Scientist: The target is the ribonuclease P protein component from Gammaproteobacteria, and the binder is an 88-residue minibinder.

Target sequence: MLTPKNFSFVFDKAIPAVSNHITILARHNELETARLGITVPKKKVKNATDRNTIKRIIRESFRLRRHQLPNVDIIVIAKQGIGQLDNQEMVVQLEKLWRKLTNRCNQSAS

Starting design: DEEEEEEEEKEEMKRDFVEIMYNIADIAEDIIEEMKKAGDKEDDKKIAELARIAKQMRELANNPDKTDMEDFHDLMSRFGKAYMKFMQ

Co-folded model of the target and the binder:
């Protein structure tokens, strides 16, 4: 999991990927794996159980994709309306975002 | 056409940065609201810095044609430094 210092690291030179309900920021790290940080703002999702469910879905999607991701530190930020998505809609958005992020990270390396 | 595809990707990334500026400005304002509730006078300087960052992010997002990518990165860096100081 990312620490506050790791969050600052990503913000400093982020590569973005955005959907209607999810923002992803990423930055190449010096590790052999991707790492994940998640922010689900209380103002966007007021119910704590819903925030925990959203975090769980994001973590599982990341876990399944992790081996295909570049070596980046990742911040996932939930946006307005995410609490209205069913689980499958959220997974579909996440999968598109992982692909967009990977393409952008690979283009920045070339 | 490879050149046309590259230019479309740059424009999409710029639109994504515009949206991120609004998103992070909202986060900064949420942090300001929490600091004001705490009522610590030592936070006044931190509140002012976050408010300036949020305002500048919205201004850049509102004027994307006059903004280059380095301007977005500079504001992101300033927010990141502030975030680290406030979340420790």
């Amino acid at each position: 999991m990312l620490t506050p210092k790791n969050f600052s690291f990503v913000f400093d030179k982020a590569i973005p990927a955005v959907s209607n309900h999810i923002t992803i920021l990423a930055r190449h790290n010096e590790l052999e794996t991707a790492r994940l940080g998640i922010t689900v703002p209380k103002k966007k999702v007021k119910n704590a159980t819903d925030r925990n469910t959203i975090k769980r879905i994001i973590r599982e999607s990341f876990r399944l994709r992790r081996h295909q991701l570049p070596n980046v530190d990742i911040i996932v930020i939930a946006k307005q309306g995410i609490g209205q998505l069913d689980n499958q809609e959220m997974v579909v958005q996440l999968e598109k975002l992982w692909r967009k992020l990977t393409n952008r990270c690979n283009q920045s390396a070339s | 056409d490879e050149e046309e595809e590259e230019e479309e990707e740059k424009e999409e990334m710029k639109r994504d940065f515009v949206e991120i500026m609004y998103n992070i400005a909202d986060i900064a304002e949420d942090i300001i609201e929490e600091m004001k509730k705490a009522g610590d006078k030592e936070d006044d300087k931190k509140i002012a810095e976050l408010a300036r960052i949020a305002k500048q992010m919205r201004e850049l997002a509102n004027n994307p044609d006059k903004t280059d990518m380095e301007d977005f990165h500079d504001l992101m860096s300033r927010f990141g430094k502030a975030y680290m100081k406030f979340m420790q």

How does the design sit?

Colleague: Every structure and outcome here is computed, with no binding measurements behind it. Binder helix 1 lays M13, F17 and I20 against a target strand surface formed by P16, V18, T23 and L25, while its acidic residues pair with target K43, K44, K79, K100 and R104. Helix 3 covers the target helix bearing P4, F7, S8 and F11.

Scientist: What does the first step, M13L with I27Y, do?

Colleague: It is predicted to improve binding and becomes the parent sequence, the basis for further mutations. Both sites are in helix 1. Leucine keeps methionine's contacts with target P16 and R104, while tyrosine trades target I77 for T39 and P41. An aromatic ring suits a proline surface, though either mutation could supply the gain.

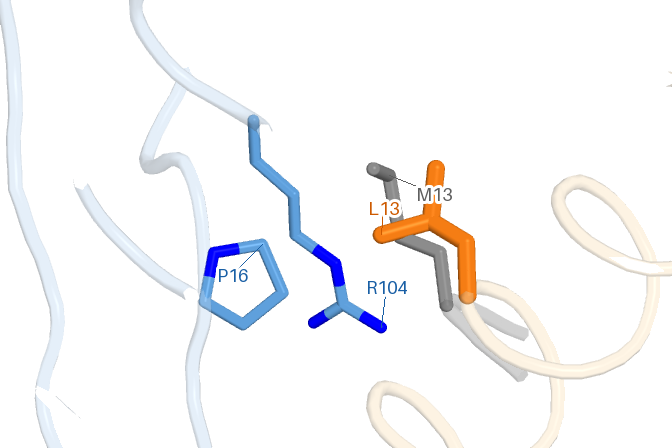
M13L beside target P16 and R104, with the old side chain gray, the new one orange and target residues blue. Each close-up shows one of several predicted models, with close polar atoms joined by dashes; some don't hold up in repeat predictions, and the text doesn't count them.

Scientist: What about E9D and L13I?

Colleague: That pair ranks lower than the parent sequence. The shorter aspartate loses a faint touch on target Q107, and isoleucine still meets target P16 and R104. The contacts explain little, although branching near the backbone may suit this helical site less well.

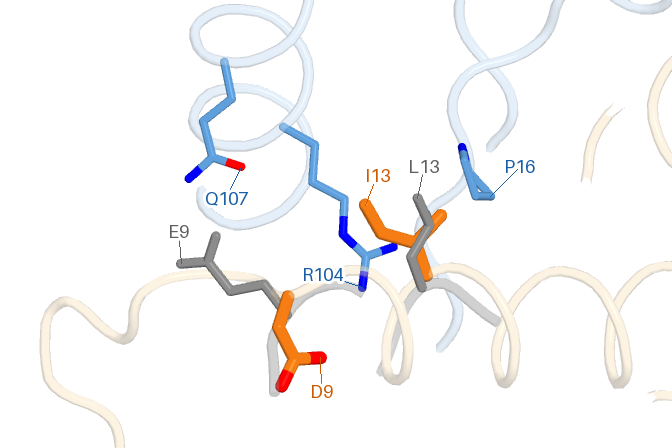
L13I and E9D with target P16, R104 and Q107.

Scientist: And M76T, S77Y, G80N and M84E, all in helix 3?

Colleague: The calculation strongly disfavors them and cannot place the binder reliably. In the parent sequence, M76 rests on target F11 and L25, S77 hydrogen-bonds to target D12, the G80 backbone bonds to target S8, and M84 covers target P4, K5 and S8. Added bulk and polarity may disrupt this close fit.

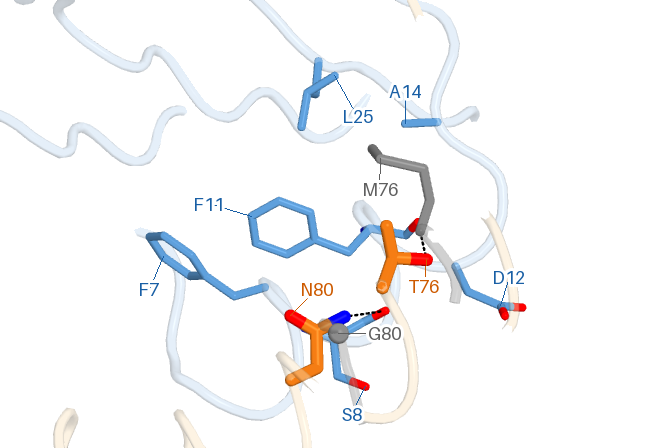
G80N and M76T with target F7, S8, F11, D12 and L25.

Scientist: How do F17Q, E19S, K66A and M76R fare?

Colleague: Predicted affinity falls sharply. Glutamine only grazes target P16, where phenylalanine packed, and serine replaces a salt bridge to target K79 with a hydrogen bond. Arginine bonds to the backbone of target F11 but gives up methionine's packing against F11 and L25. Loop position 66 stays off the interface. Lost hydrophobic cover is a plausible cause.

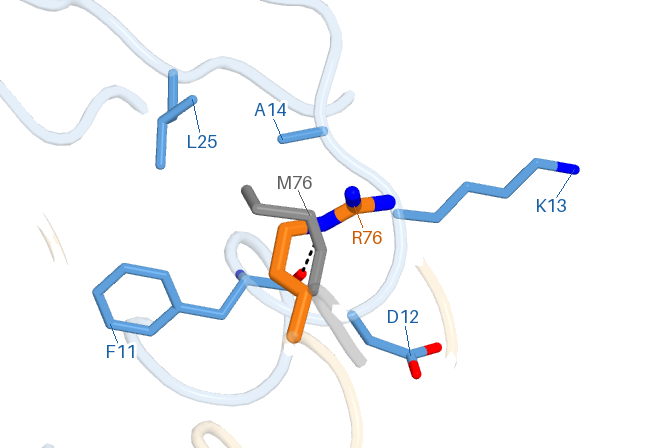
M76R with target F11, D12, K13, A14 and L25.

Scientist: What happens with D30F and M84F?

Colleague: They come out far behind in the prediction. Binder position 30 still lies against target K43 but loses its salt bridge to K44. At 84, the rigid ring keeps target P4 and loses K5 and S8. Removing an acid beside lysines is probably costly, but the effects aren't separated.

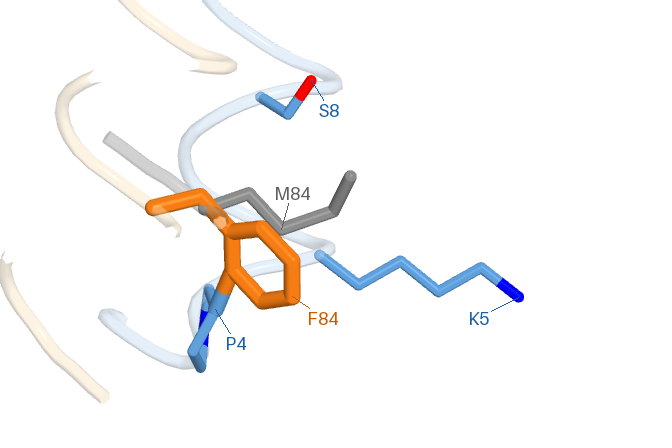
M84F with target P4, K5 and S8.

Scientist: And E33K with Q88L?

Colleague: This step ranks far lower, with no dependable binding arrangement. Previously, E33 in helix 1 brushed target K43, and the terminal Q88 brushed target P4. Such light contacts hardly explain the drop, though a lysine near K43 could be repelled.

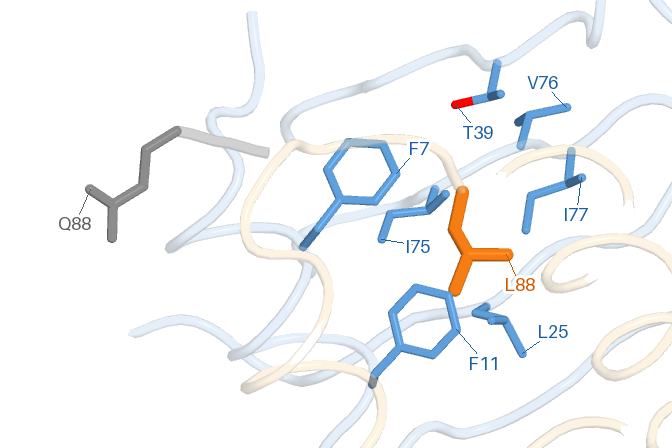
Q88L overlaid on the earlier design's pose, with target F7, F11, L25, T39 and I77.

Scientist: What do E9T and Y27K do?

Colleague: They are predicted to impair binding severely, and the binder's placement becomes uncertain. E9 only skimmed target Q107, whereas Y27 lay against target T39 and P41. Swapping that ring for a positive charge near a lysine-rich stretch of the target seems the likelier problem.

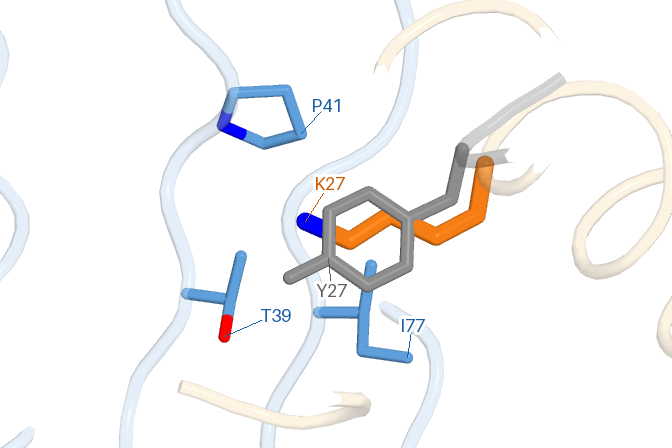
Y27K overlaid on the earlier design's pose, with target T39, P41 and I77.

Scientist: How about L13V, F17V, E33N and Y83K?

Colleague: They rank lower, and the binder sits differently. Positions 13 and 17 leave target P16 for L25 and F11, respectively. Asparagine 33 has no stable partner, and lysine 83 just reaches target P4, where tyrosine covered P4 and F7. The smaller valines may hold helix 1 in place less well.

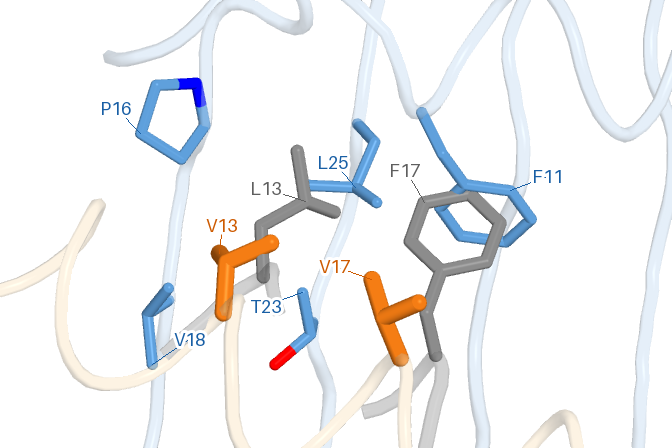
L13V and F17V, with the old binder overlaid on the new pose, near target F11, P16 and L25.

Scientist: And E19S, I24L, Y83F and M84A?

Colleague: This set is favored by the calculation and becomes the parent sequence. Serine again hydrogen-bonds to target K79, so that salt bridge appears dispensable. Leucine 24 keeps target F11, phenylalanine 83 keeps target F7 but releases P4, and alanine 84 only grazes target P4 and S8. The contacts don't explain the gain; leucine and alanine do suit helices, which might contribute.

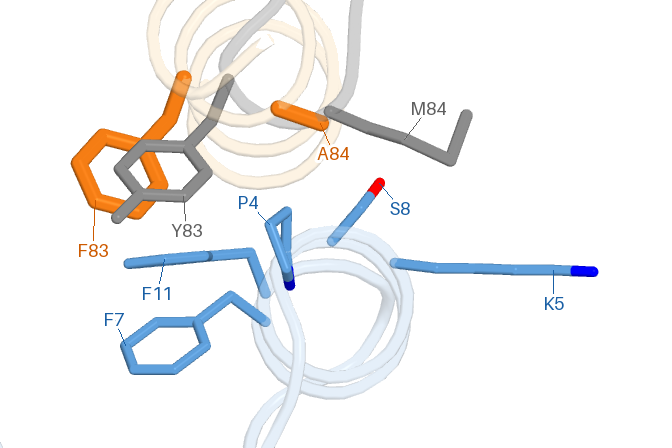
M84A and Y83F with target P4, K5, F7, S8 and F11.

Scientist: What comes of K10R and I20V?

Colleague: Predicted affinity rises, and both mutations carry forward. Position 10 has no lasting target contact either way. Valine 20 retains target L25 while giving up P16, V18 and T23, but binder D16 now settles against target P16, and binder S19 against target V18. A smaller side chain may let its helix neighbors sit closer.

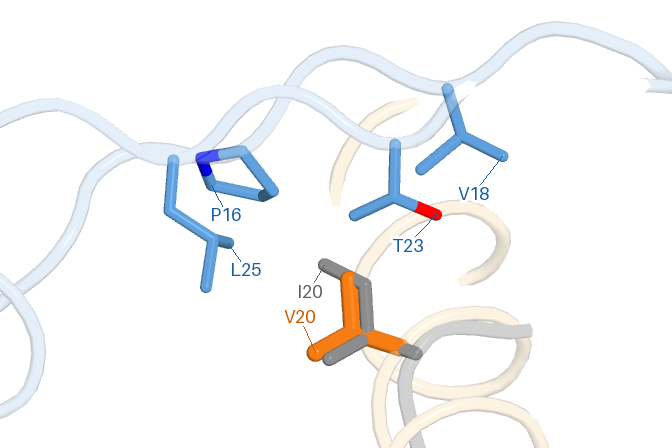
I20V with target P16, V18, T23 and L25.

Scientist: And E5A with H73D?

Colleague: The prediction is essentially level, so the parent sequence stays. Position 5 is away from the interface. In helix 3, aspartate only brushes target K13, where histidine packed, suggesting that this packing matters little.

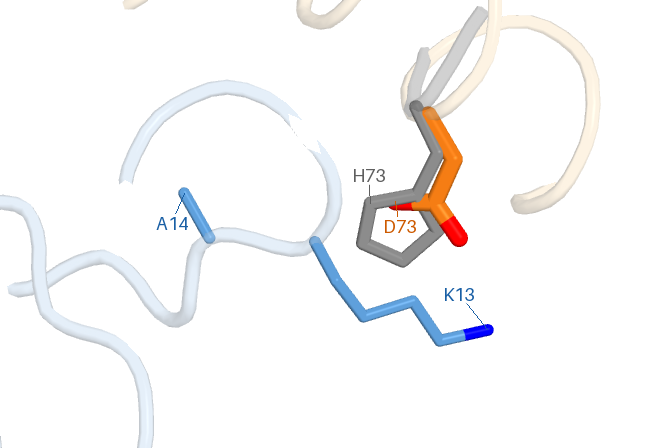
H73D with target K13 and A14.

Scientist: What about E12W, S19Y, Y27V and H73M?

Colleague: They are heavily disfavored by the calculation. Tryptophan removes the salt bridge to target K100, and valine reaches target T39 but not P41. Positions 19 and 73 keep their target partners, V18 and K13. Binder D30 also loses its bridge to target K44, and M76 leaves target L25. These losses may outweigh a new bridge from binder E29 to target K43.

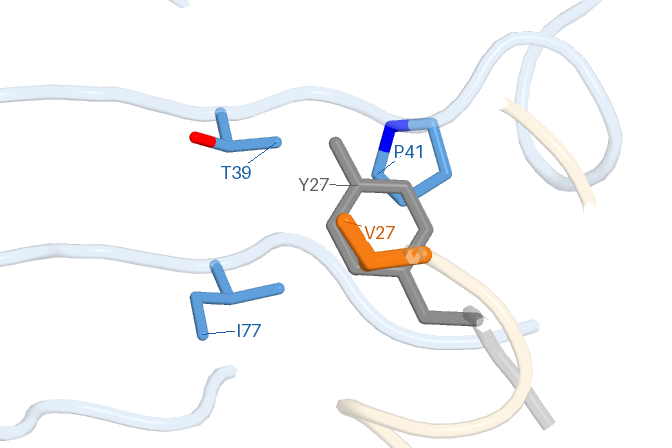
Y27V with target T39, P41 and I77.

Scientist: How do H73V and F79I compare?

Colleague: They come out behind in the prediction. Valine loses target K13, while isoleucine still meets target F11. Since loosening the K13 contact was tolerated before, I suspect the loss of ring-to-ring packing between binder F79 and target F11.

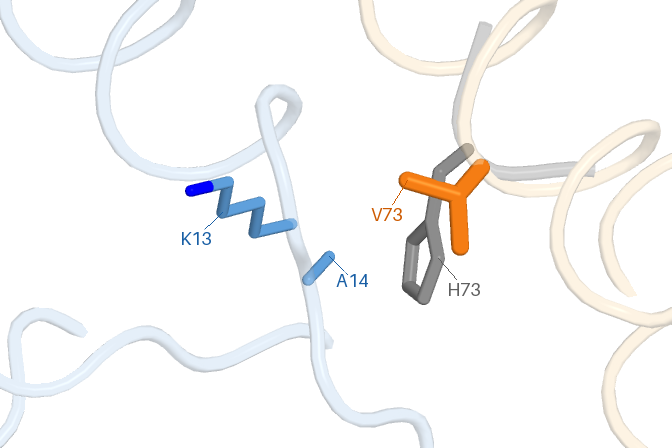
H73V with target K13 and A14.

Scientist: And D30N, G80D, K85I and M87I?

Colleague: Predicted affinity falls steeply, and no trustworthy pose emerges. In the parent sequence, D30 pairs with target K44, G80 sits by target S8 and F11, and K85 skims target P4. M87 lies among target F7, F11, T39 and I77, with a backbone hydrogen bond to T39. Neutralizing 30, crowding 80 or shortening 87 could each hurt.

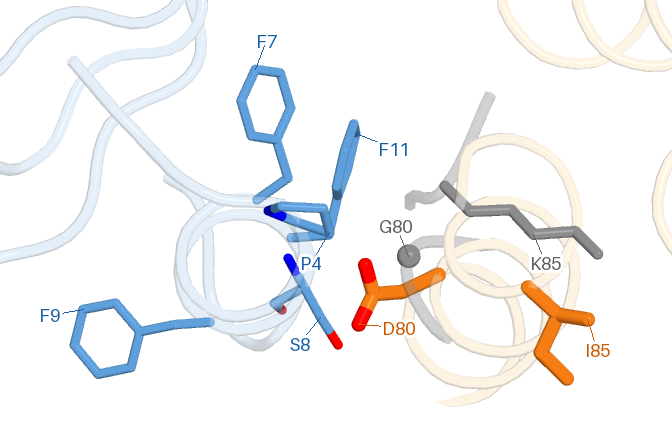
G80D and K85I overlaid on the earlier design's pose, with target P4, F7, S8 and F11.

Scientist: What happens with F17Y, Y27F, H73I and K85N?

Colleague: This step ranks lower. Positions 17 and 73 keep target P16 and K13, and 85 loses its light touch on target P4. Phenylalanine 27 leaves target T39 and P41 and merely grazes F11, while binder M76 loses target L25. That reduced packing may be responsible, but nothing isolates the tyrosine hydroxyl.

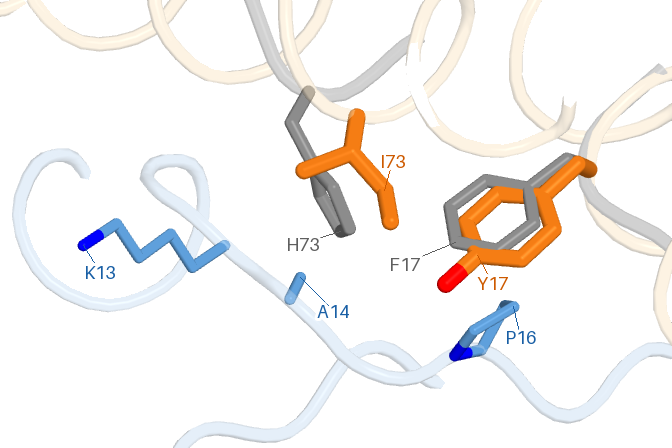
F17Y and H73I with target K13, A14 and P16.

Scientist: How about E7K, N23L, D65E and L75P?

Colleague: They come out ahead in the prediction, and all enter the parent sequence. Only position 23 touches the target. Asparagine hydrogen-bonded to target T23 and lay against K79; leucine packs against both and adds I77. Binder D30 switches its bridge from target K44 to K43, and D26 loses its bridge to K44. Better nonpolar packing plausibly explains the gain. Proline usually strains a helix, so L75P may simply be carried along.

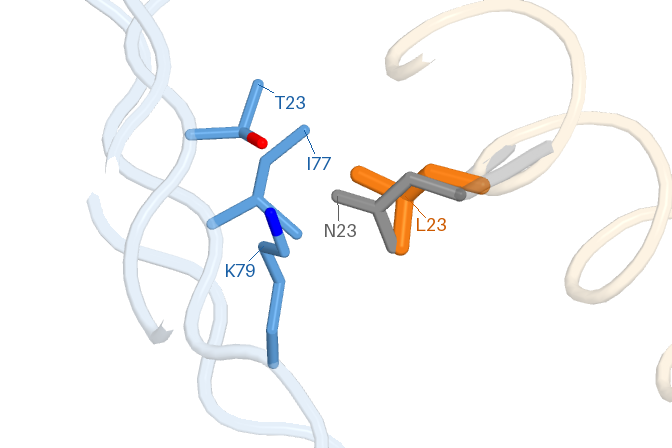
N23L with target T23, I77 and K79.

Scientist: And E12S with Y27M?

Colleague: Predicted affinity is about unchanged, and neither is kept. Serine trades the bridge to target K100 for a hydrogen bond to R104, which also gains a bridge from binder E9. Methionine moves from target T39 and P41 to I77. The new contacts may offset the lost ones, so tyrosine isn't the only workable residue at 27.

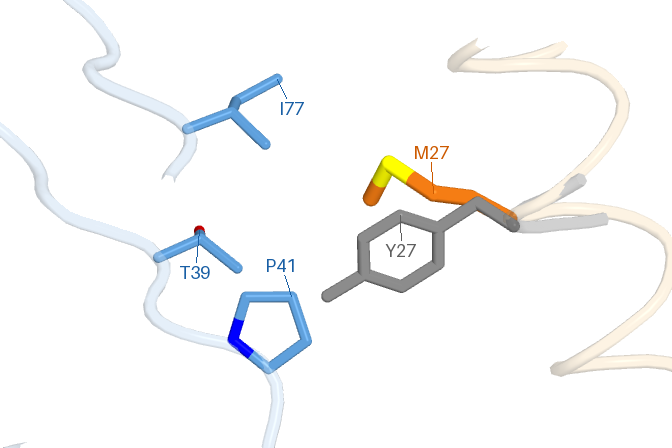
Y27M with target T39, P41 and I77.

Scientist: What do L13G, E33R, K81L and Q88G do?

Colleague: They are predicted to impair binding greatly. Glycine 13 loses target P16 and scarcely reaches R104. E33 had formed a salt bridge with target K43, and arginine puts a positive charge there instead. Glycine 88 loses target P4, while 81 remains marginal beside target S8. Lost packing and charge repulsion probably both contribute.

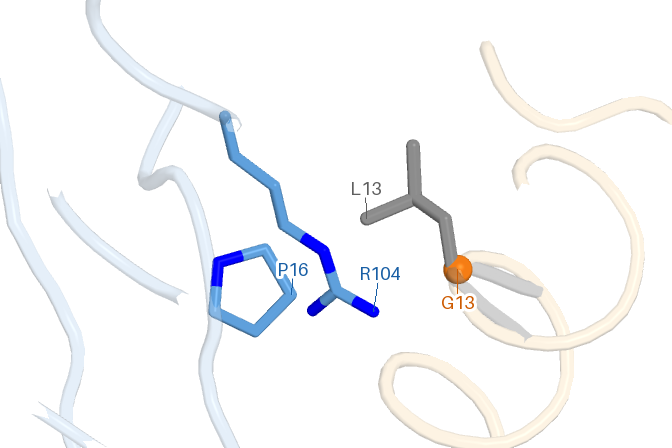
L13G with target P16 and R104.

Scientist: And L23I, L24V, G80V and Q88I?

Colleague: They rank far lower. Isoleucine 23 loses target K79, valine 24 loses target F11, and isoleucine 88 loses target P4. Valine 80 presses against target S8, F11 and D12, replacing glycine's backbone hydrogen bond to S8. Binder Y27 also shifts from target T39 and P41 to F11. A side chain at 80 may wedge the surfaces out of alignment.

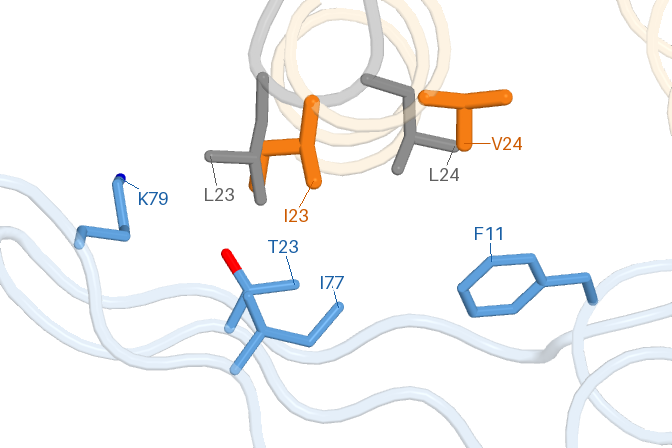
L23I and L24V with target F11, T23, I77 and K79.

Scientist: Which design ranks highest overall?

Colleague: The one carrying E7K, K10R, M13L, E19S, I20V, N23L, I24L, I27Y, D65E, L75P, Y83F and M84A. It ranks far above the start, and its interface is predicted with confidence.

Final design: DEEEEEKEEREELKRDFVSVMYLLADYAEDIIEEMKKAGDKEDDKKIAELARIAKQMRELANNPEKTDMEDFHDPMSRFGKAFAKFMQ

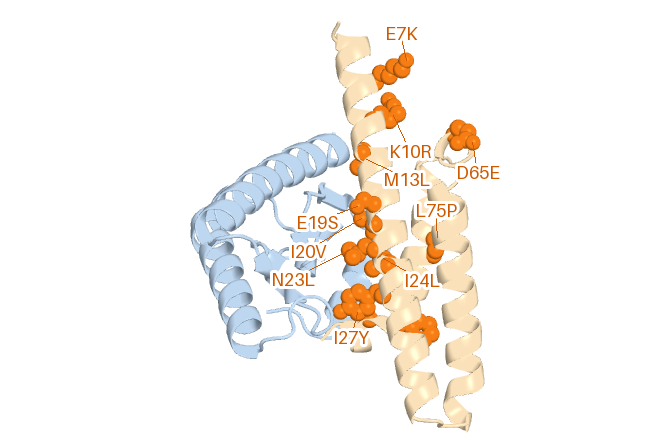
The final complex, with the target pale blue, the binder pale orange and side chains that differ from the start as orange spheres.

Scientist: So what does this target want from a binder?

Colleague: The predictions favor a hydrophobic face flanked by acids, though the mutations came in groups, so individual preferences are inferences. On helix 1, that means L13 and F17 over target P16, a compact V20 on target L25, L23 against target T23, I77 and K79, and L24 on target F11. Position 27 suits tyrosine against target T39 and P41, with methionine a possible alternative. At one end, binder E12 and D16 pair with target K100, and D16 also with R104; at the other, binder D30 and E33 pair with target K43.

On helix 3, they favor M76 on target L25, S77 hydrogen-bonding to target D12, an aromatic F79 on target F11, and a long, flexible M87 reaching target F11, T39 and I77. Small residues, G80 and A84, suit the close approach to the target helix.

The changes to avoid are those seen in lower-ranking designs: positive charge at 27 or 33, loss of the acid at 30, polar replacements at 76, glycine or branching near the backbone at 13, and anything larger than glycine at 80.